Designing a nanobody against a glyoxalase

The nanobody covers a patch of glyoxalase made mostly of strands and their connecting loops, where aromatic and aliphatic side chains lie among charged ones. All structures and outcomes here come from computation, with no affinity measured.

Target sequence: MTDVSLITYTVTDLAAAKRFFGELIGAEPYADMPGYVGYRSGEIEIGLVPNAAKSEPDALPYWTVRDIAASVHALVDAGGTIVQEIRDVGYGLLVASVQDPNGAIVGLRQPPG

Starting nanobody: QVQLQESGGGLVQAGGSLRLSCAASGNPEGLLVMGWYRQAPGKEREFVAAIHWLGRTFYADSVKGRFTISRDNAKNTVYLQMNSLKPEDTAVYYCASGSPTYWGQGTQVTVSS

Modelled complex:
Amino acid sequence: MTDVSLITYTVTDLAAAKRFFGELIGAEPYADMPGYVGYRSGEIEIGLVPNAAKSEPDALPYWTVRDIAASVHALVDAGGTIVQEIRDVGYGLLVASVQDPNGAIVGLRQPPG
Amino acid sequence: QVQLQESGGGLVQAGGSLRLSCAASGNPEGLLVMGWYRQAPGKEREFVAAIHWLGRTFYADSVKGRFTISRDNAKNTVYLQMNSLKPEDTAVYYCASGSPTYWGQGTQVTVSS
Repeated sequence: MTDVSLITYTVTDLAAAKRFFGELIGAEPYADMPGYVGYRSGEIEIGLVPNAAKSEPDALPYWTVRDIAASVHALVDAGGTIVQEIRDVGYGLLVASVQDPNGAIVGLRQPPG
Repeated sequence: QVQLQESGGGLVQAGGSLRLSCAASGNPEGLLVMGWYRQAPGKEREFVAAIHWLGRTFYADSVKGRFTISRDNAKNTVYLQMNSLKPEDTAVYYCASGSPTYWGQGTQVTVSS
């Protein structure tokens, strides 16, 4: 089963974004440091990522997958282009991103174990 | 639940270098952003540097250009490379994650003039 589990928003003003998303979500963040603010909203995490570069997508949904290598392979076979190669971001949490033929980017993440 | 363990502190002459390490264990959600804070005697704990799971780094103005935060995902360890140390950098350095919810025990850095 593959589900969206995280949406990241790149933000220029982290303090303003915290006020806005905090109001929308109605919860305190579970992570709140100068590099990342994270909320849990039901089954989905909402991540705020401060970004000085304006080339990154404003919002990036991450889909949880069981086998990220197989998922990336299947998406490339379906016409996708790898944007971010599979990378361990700590603790065995693997991420990647793939651009569809129309230019939309999706994230993939594989939880450890 | 997250556990953080610092190491690498010590005594160094001004102009010297030290590398601090923070070994982390626990839930990957609690480790999506990690960083360093420091506290000098008689002062409040202050932010030094942070790194989030996408690899973006953030620094206090007082250390920018001299300190580098990095992450070794295979070892679940975050490093703080401290170059061009000044007596003003003397403090207990704490590894932190979350909001920050999780803290290490602290490691002493003393910079002699």

Residues are numbered sequentially along each chain, without an antibody numbering scheme. Every swap is in the binder, and each variant is built from and compared with the working design, the best so far.

1. Problem: What do Leu32Tyr in CDR1 and Ser99Leu in CDR3 do? Solution: Predicted binding is about unchanged, so neither is kept. Leu32 lies against target Tyr36; tyrosine also reaches target Tyr30 and hydrogen-bonds to Glu45 and Arg109. Leu99 extends serine's contact with target Ala31 and Asp32 to Pro29 and Tyr30. Binder Pro100 gains target Met33, while His52 loses target Gly35. The extra contacts bring no evident benefit.

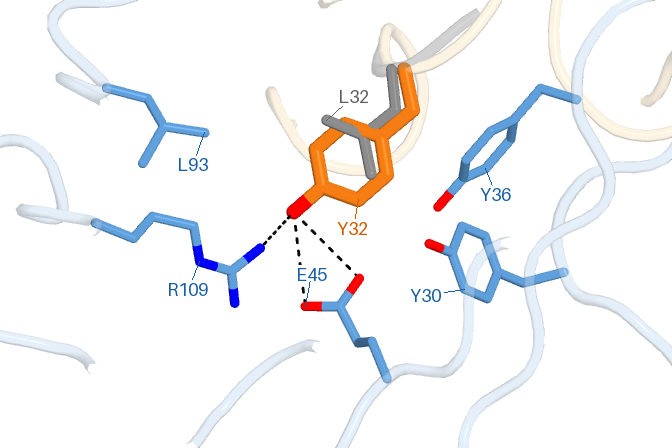
Leu32Tyr near target Tyr30, Tyr36, Glu45 and Arg109, with the old side chain gray, the new one orange and target residues blue. Dashes in these pictures mark polar contacts in a single prediction; only those that persist from model to model count as bonds in the text.

2. Problem: How do Gly35Phe in CDR1 and Gly98Trp in CDR3 fare? Solution: They are predicted to weaken binding, and the variant cannot be placed reliably. Gly35 only grazes target Met33, while Gly98 forms a backbone-to-backbone hydrogen bond with target Asp32. Either site may lack room for a ring.

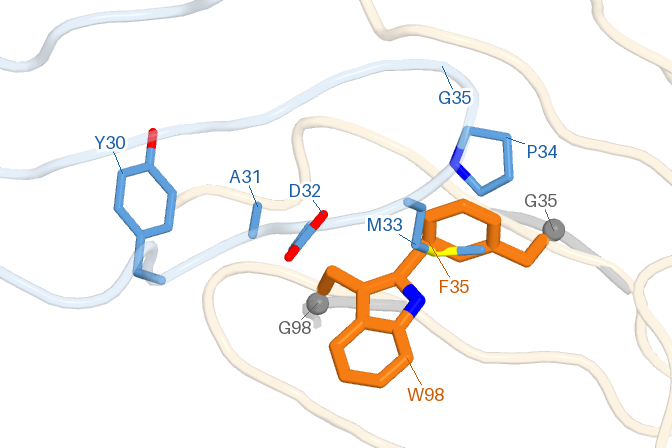
Gly98Trp and Gly35Phe overlaid on the earlier pose, beside target Tyr30 through Gly35.

3. Problem: What follows from Arg56Lys in CDR2 with Gly98Pro? Solution: The variant ranks worse, with an uncertain pose. Arg56 hydrogen-bonds to target Asn51 and the Pro50 backbone, which the shorter lysine may not manage. Proline has no backbone NH and could disturb the pairing with target Asp32.

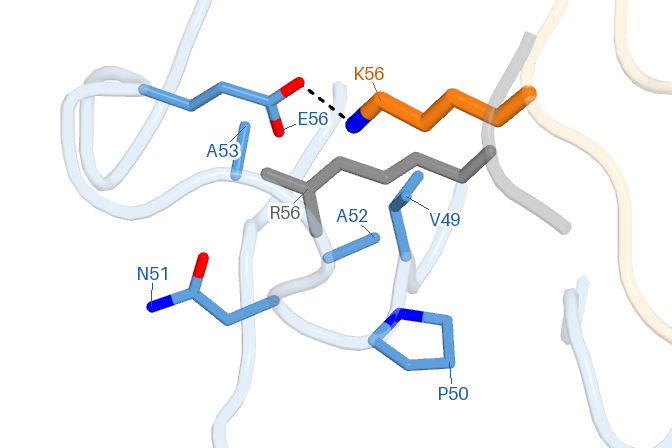
Arg56Lys near target Val49, Pro50 and Asn51.

4. Problem: What about Leu54Ser and Gly55Arg, neighbours in CDR2? Solution: Predicted affinity decreases sharply, and no dependable pose emerges. Leu54 only brushes target Tyr62 and Arg87, and Gly55 has no lasting contact. These contacts do not explain the drop; altered loop shape might.

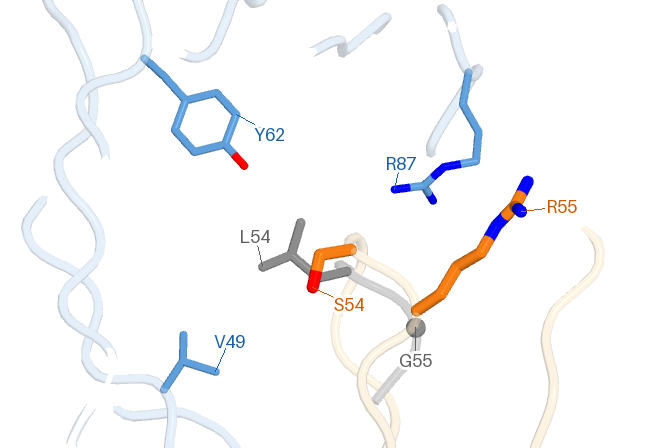
Leu54Ser and Gly55Arg near target Val49, Tyr62 and Arg87.

5. Problem: How does CDR2 respond to Trp53Ala and Phe58Gln? Solution: The variant is a poorer predicted binder, and its placement is unclear. Trp53 rests among target Leu6, Tyr36, Tyr62, Val89 and Val95, while Phe58 covers Pro34, Gly35 and Pro50. Removing both rings probably sacrifices hydrophobic packing.

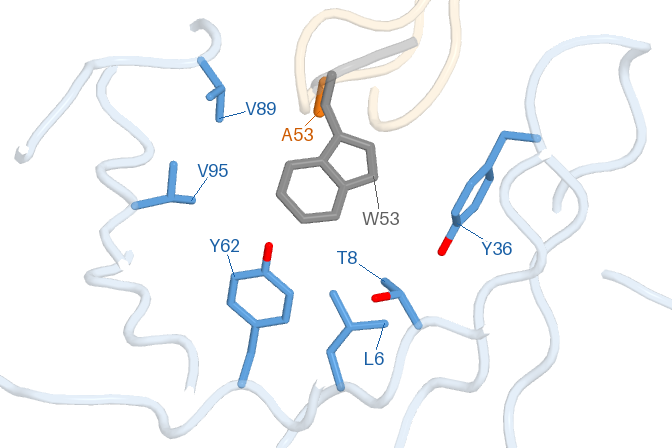
Trp53Ala among target Leu6, Tyr36, Tyr62, Val89 and Val95.

6. Problem: What happens with Phe58Leu and Ser99Val? Solution: Binding is less likely, by the model, which settles on no trustworthy pose. Leucine may cover target Pro34, Gly35 and Pro50 less well than a flat ring. Branched valine could also fit poorly where serine meets target Ala31 and Asp32.

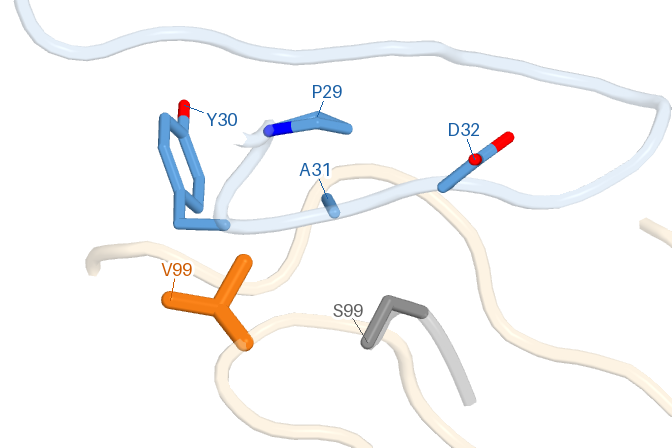
Ser99Val overlaid on the earlier pose, beside target Pro29, Tyr30, Ala31 and Asp32.

7. Problem: What comes of Trp53Phe with Leu54Glu? Solution: The variant ranks far worse and lacks a reliable pose. Phenylalanine may underfill tryptophan's hydrophobic site, and glutamate brings a charge where leucine skimmed target Tyr62 and Arg87. Either could be responsible.

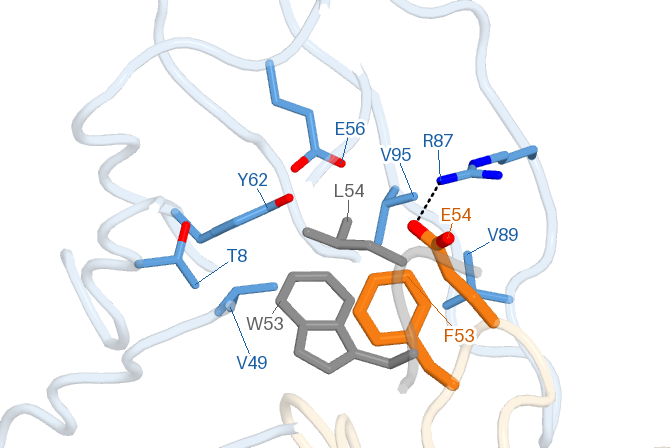
Trp53Phe and Leu54Glu near target Val49, Tyr62, Arg87, Val89 and Val95.

8. Problem: How do Glu29Leu in CDR1 and His52Asn in CDR2 perform? Solution: They are predicted to strengthen binding, and both enter the working design. Glu29 forms a salt bridge with target Arg40 but sits near the like-charged Glu45; leucine instead packs against target Tyr30 and Glu45. Asn52 trades histidine's packing on target Gly35 and Val49 for a hydrogen bond to the Gly35 backbone. Relieved repulsion or the new bond may outweigh what is lost, including binder Pro28's contact with target Pro112 and binder Tyr37's with Met33.

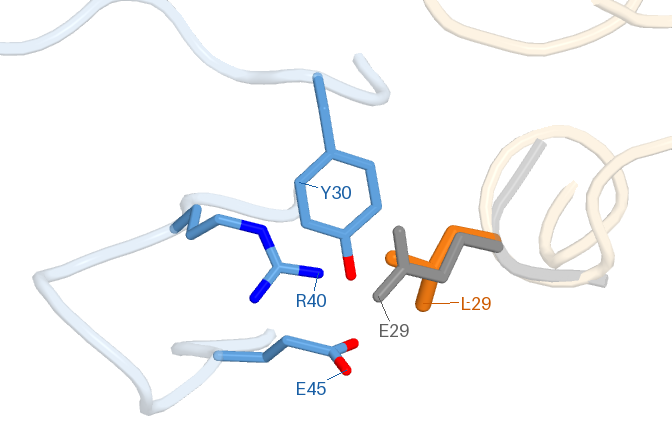
Glu29Leu beside target Tyr30, Arg40 and Glu45.

9. Problem: What do Gly30Tyr and Leu32Arg do in CDR1? Solution: Predicted affinity increases, and both are carried forward. Binder Tyr30 meets target Tyr30, where glycine had no stable contact. Arg32 preserves leucine's current packing on target Tyr30 and Tyr36 and adds a salt bridge to Glu45, though near positive Arg109. Ring packing and charge pairing may both contribute, despite a lost backbone hydrogen bond from binder Gly26 to target Tyr91.

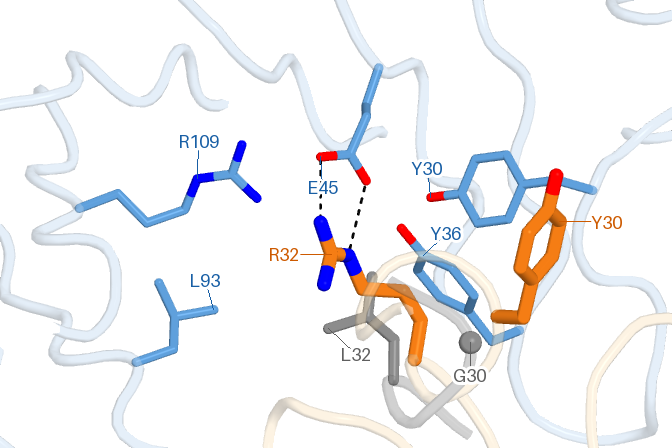
Leu32Arg and Gly30Tyr near target Tyr30, Tyr36, Glu45 and Arg109.

10. Problem: How do Trp53Phe and Leu54Glu fare in this working design? Solution: The pair is predicted to weaken binding. Phe53 retains target Leu6 and Tyr36 but loses Tyr62 and Val89. Glu54 keeps the backbone hydrogen bond leucine now makes to target Arg87, but gives up packing on Val49. Reduced hydrophobic coverage is a plausible cause.

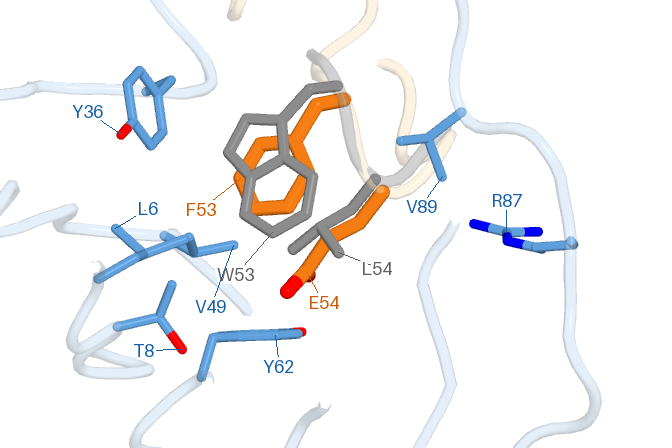
Trp53Phe and Leu54Glu among target Leu6, Tyr36, Val49, Tyr62, Arg87 and Val89.

11. Problem: What is the effect of Leu29Tyr with Gly98Lys? Solution: This is a poorer predicted binder. Tyr29 adds target Arg40 to leucine's contacts, and Lys98 keeps the backbone bond to target Asp32. However, the two Tyr30 rings separate, binder Trp53 leaves target Tyr62, and binder Ser99 loses its current hydrogen bond to the target Pro29 backbone. Added bulk may shift the loops.

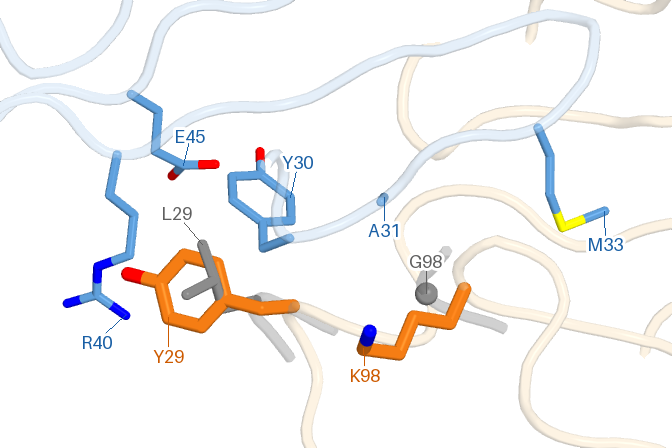
Leu29Tyr and Gly98Lys near target Tyr30, Ala31, Met33, Arg40 and Glu45.

12. Problem: What about Leu29Glu with Arg56Gly? Solution: Predicted affinity holds about level, and the working design stays. Glu29 regains the salt bridge to target Arg40 and keeps Tyr30, but stops packing on Glu45. Gly56 gives up arginine's contact, now with target Val49. Neither Leu29 nor Arg56 looks essential, though opposing effects could cancel.

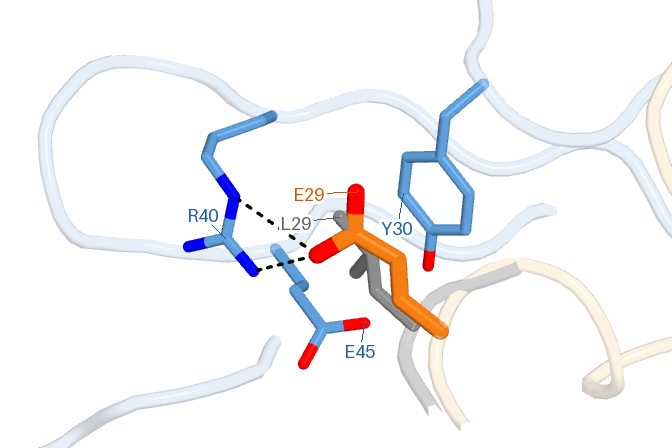
Leu29Glu beside target Tyr30, Arg40 and Glu45.

13. Problem: How do Leu29Met and Gly98Arg perform? Solution: By the model, the variant is less likely to bind. Met29 keeps target Tyr30 and exchanges Glu45 for Arg40. Arg98 retains the Asp32 bond, packs against target Tyr30 and Ala31, and hydrogen-bonds to the Tyr30 backbone. Binder Trp53 gains target Val95, but Ser99 and Pro100 lose target Pro29 and Met33 respectively, suggesting that CDR3 is displaced.

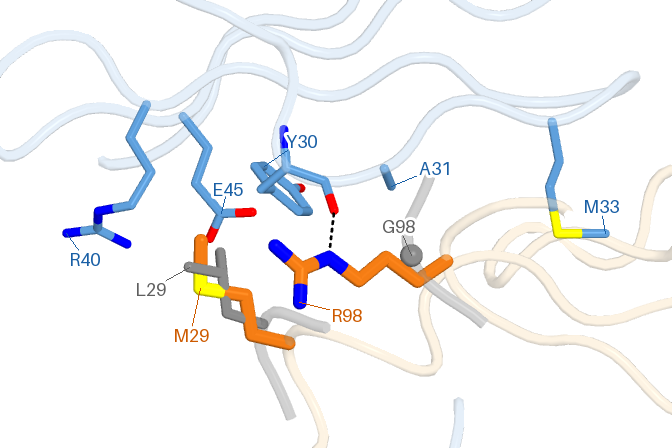
Gly98Arg and Leu29Met near target Tyr30, Ala31, Met33, Arg40 and Glu45.

14. Problem: What follows from Phe58Ile and Gly98Thr? Solution: Predicted affinity decreases greatly. Ile58 holds target Pro34 but loses Gly35 and Pro50. Thr98 touches target Ala31 and keeps the Asp32 bond, yet binder Ser99 again loses its bond to target Pro29. Thinner CDR2 packing and a crowded CDR3 may both matter.

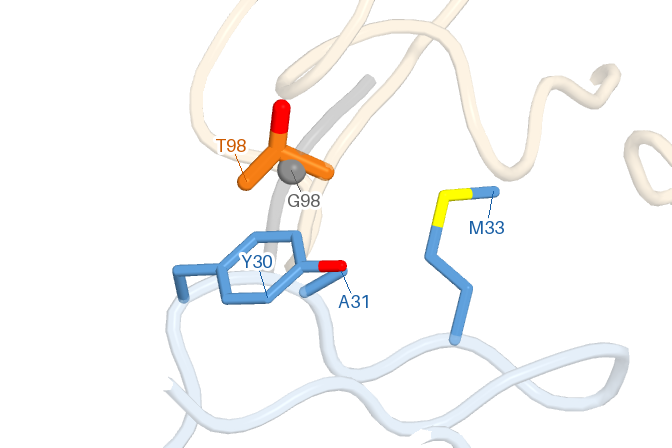
Gly98Thr beside target Tyr30, Ala31 and Met33.

15. Problem: What happens with Leu54Met and Gly98Pro? Solution: The result is a much poorer predicted binder. Met54 loses leucine's packing on target Val49 and backbone bond to Arg87, merely grazing Glu56 and Arg87. Pro98 touches target Ala31 but loses the Asp32 bond, consistent with its missing NH. CDR1 also loosens: Leu29 leaves target Glu45, and binder Tyr30 and Arg32 leave target Tyr30.

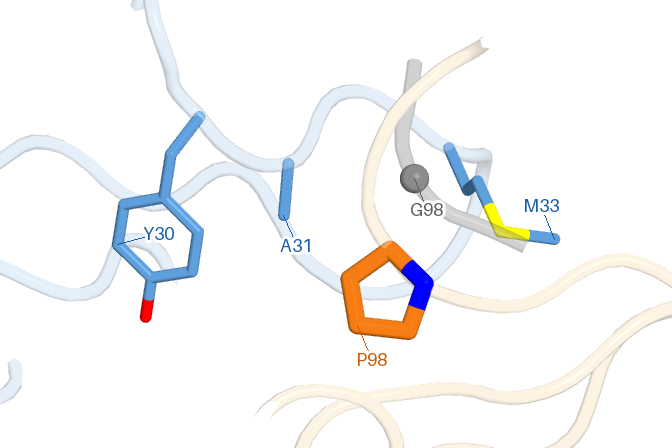
Gly98Pro beside target Tyr30, Ala31 and Met33.

16. Problem: How does CDR3 respond to Gly98Ile and Ser99Gly? Solution: The variant ranks far worse, and its pose is unresolved. Isoleucine may crowd the backbone pairing with target Asp32, while glycine removes the serine hydroxyl available to bond with the target Pro29 backbone.

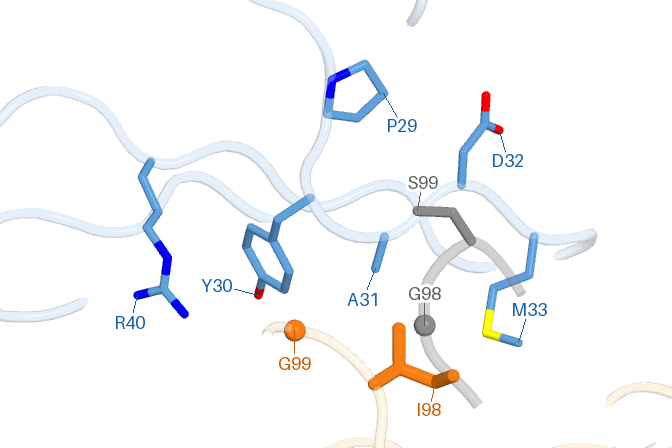
Gly98Ile and Ser99Gly near target Pro29 through Met33.

17. Problem: What do Met34Ile in CDR1 and Arg56Ala in CDR2 do? Solution: The variant is a better predicted binder, and both swaps are kept. Ile34, like methionine, only skims target Met33 and Tyr91. Ala56 drops arginine's contact with target Val49, and framework Asn76 loses its hydrogen bond to the target Tyr91 backbone. The contacts do not explain the gain.

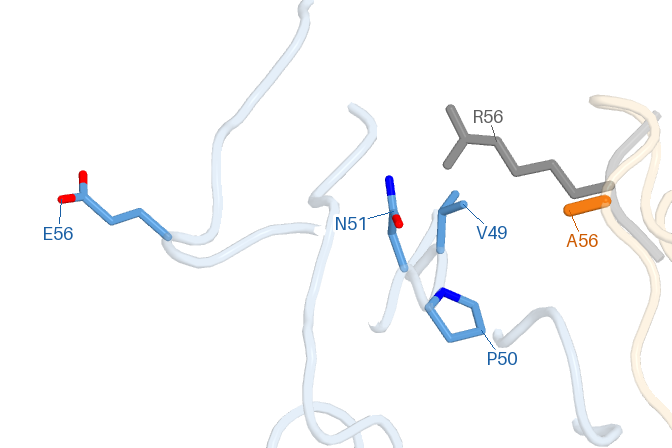
Arg56Ala near target Val49, Pro50, Asn51 and Glu56.

This last variant is the overall best, carrying Glu29Leu, Gly30Tyr, Leu32Arg, Met34Ile, His52Asn and Arg56Ala. It ranks far better than the start, and its predicted interface is confident.

Final nanobody: QVQLQESGGGLVQAGGSLRLSCAASGNPLYLRVIGWYRQAPGKEREFVAAINWLGATFYADSVKGRFTISRDNAKNTVYLQMNSLKPEDTAVYYCASGSPTYWGQGTQVTVSS

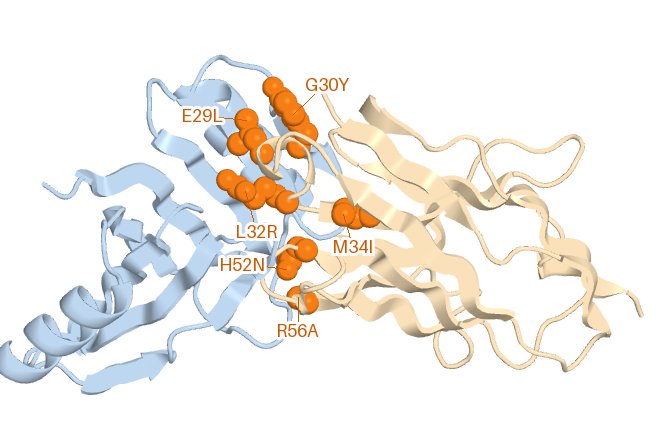
The final complex, with the target pale blue, the binder pale orange and side chains that differ from the start as orange spheres.

What does this target want? Swaps came in pairs, so single-position preferences are inferences. In CDR2, the predictions favor Trp53 against target Leu6, Tyr36, Tyr62 and Val89, Leu54 on Val49, and the Phe58 ring over Gly35 and Pro50. Asn52 supplies a hydrogen bond to the target Gly35 backbone, while position 56 can be small.

In CDR1, they favor an aromatic residue at 30 against target Tyr30 and arginine at 32 paired with target Glu45. Leucine suits position 29, though glutamate may also serve. Binder Pro28, Leu31 and Asn76 cover target Tyr91, and Val33, Tyr37 and Pro100 meet target Met33.

In CDR3, they favor Gly98, its backbone paired with target Asp32: every variant replacing it ranks worse, even when that bond survives. The predictions argue against a side chain there, against shrinking the rings at 53 and 58, and against treating extra contacts as proof of a better design.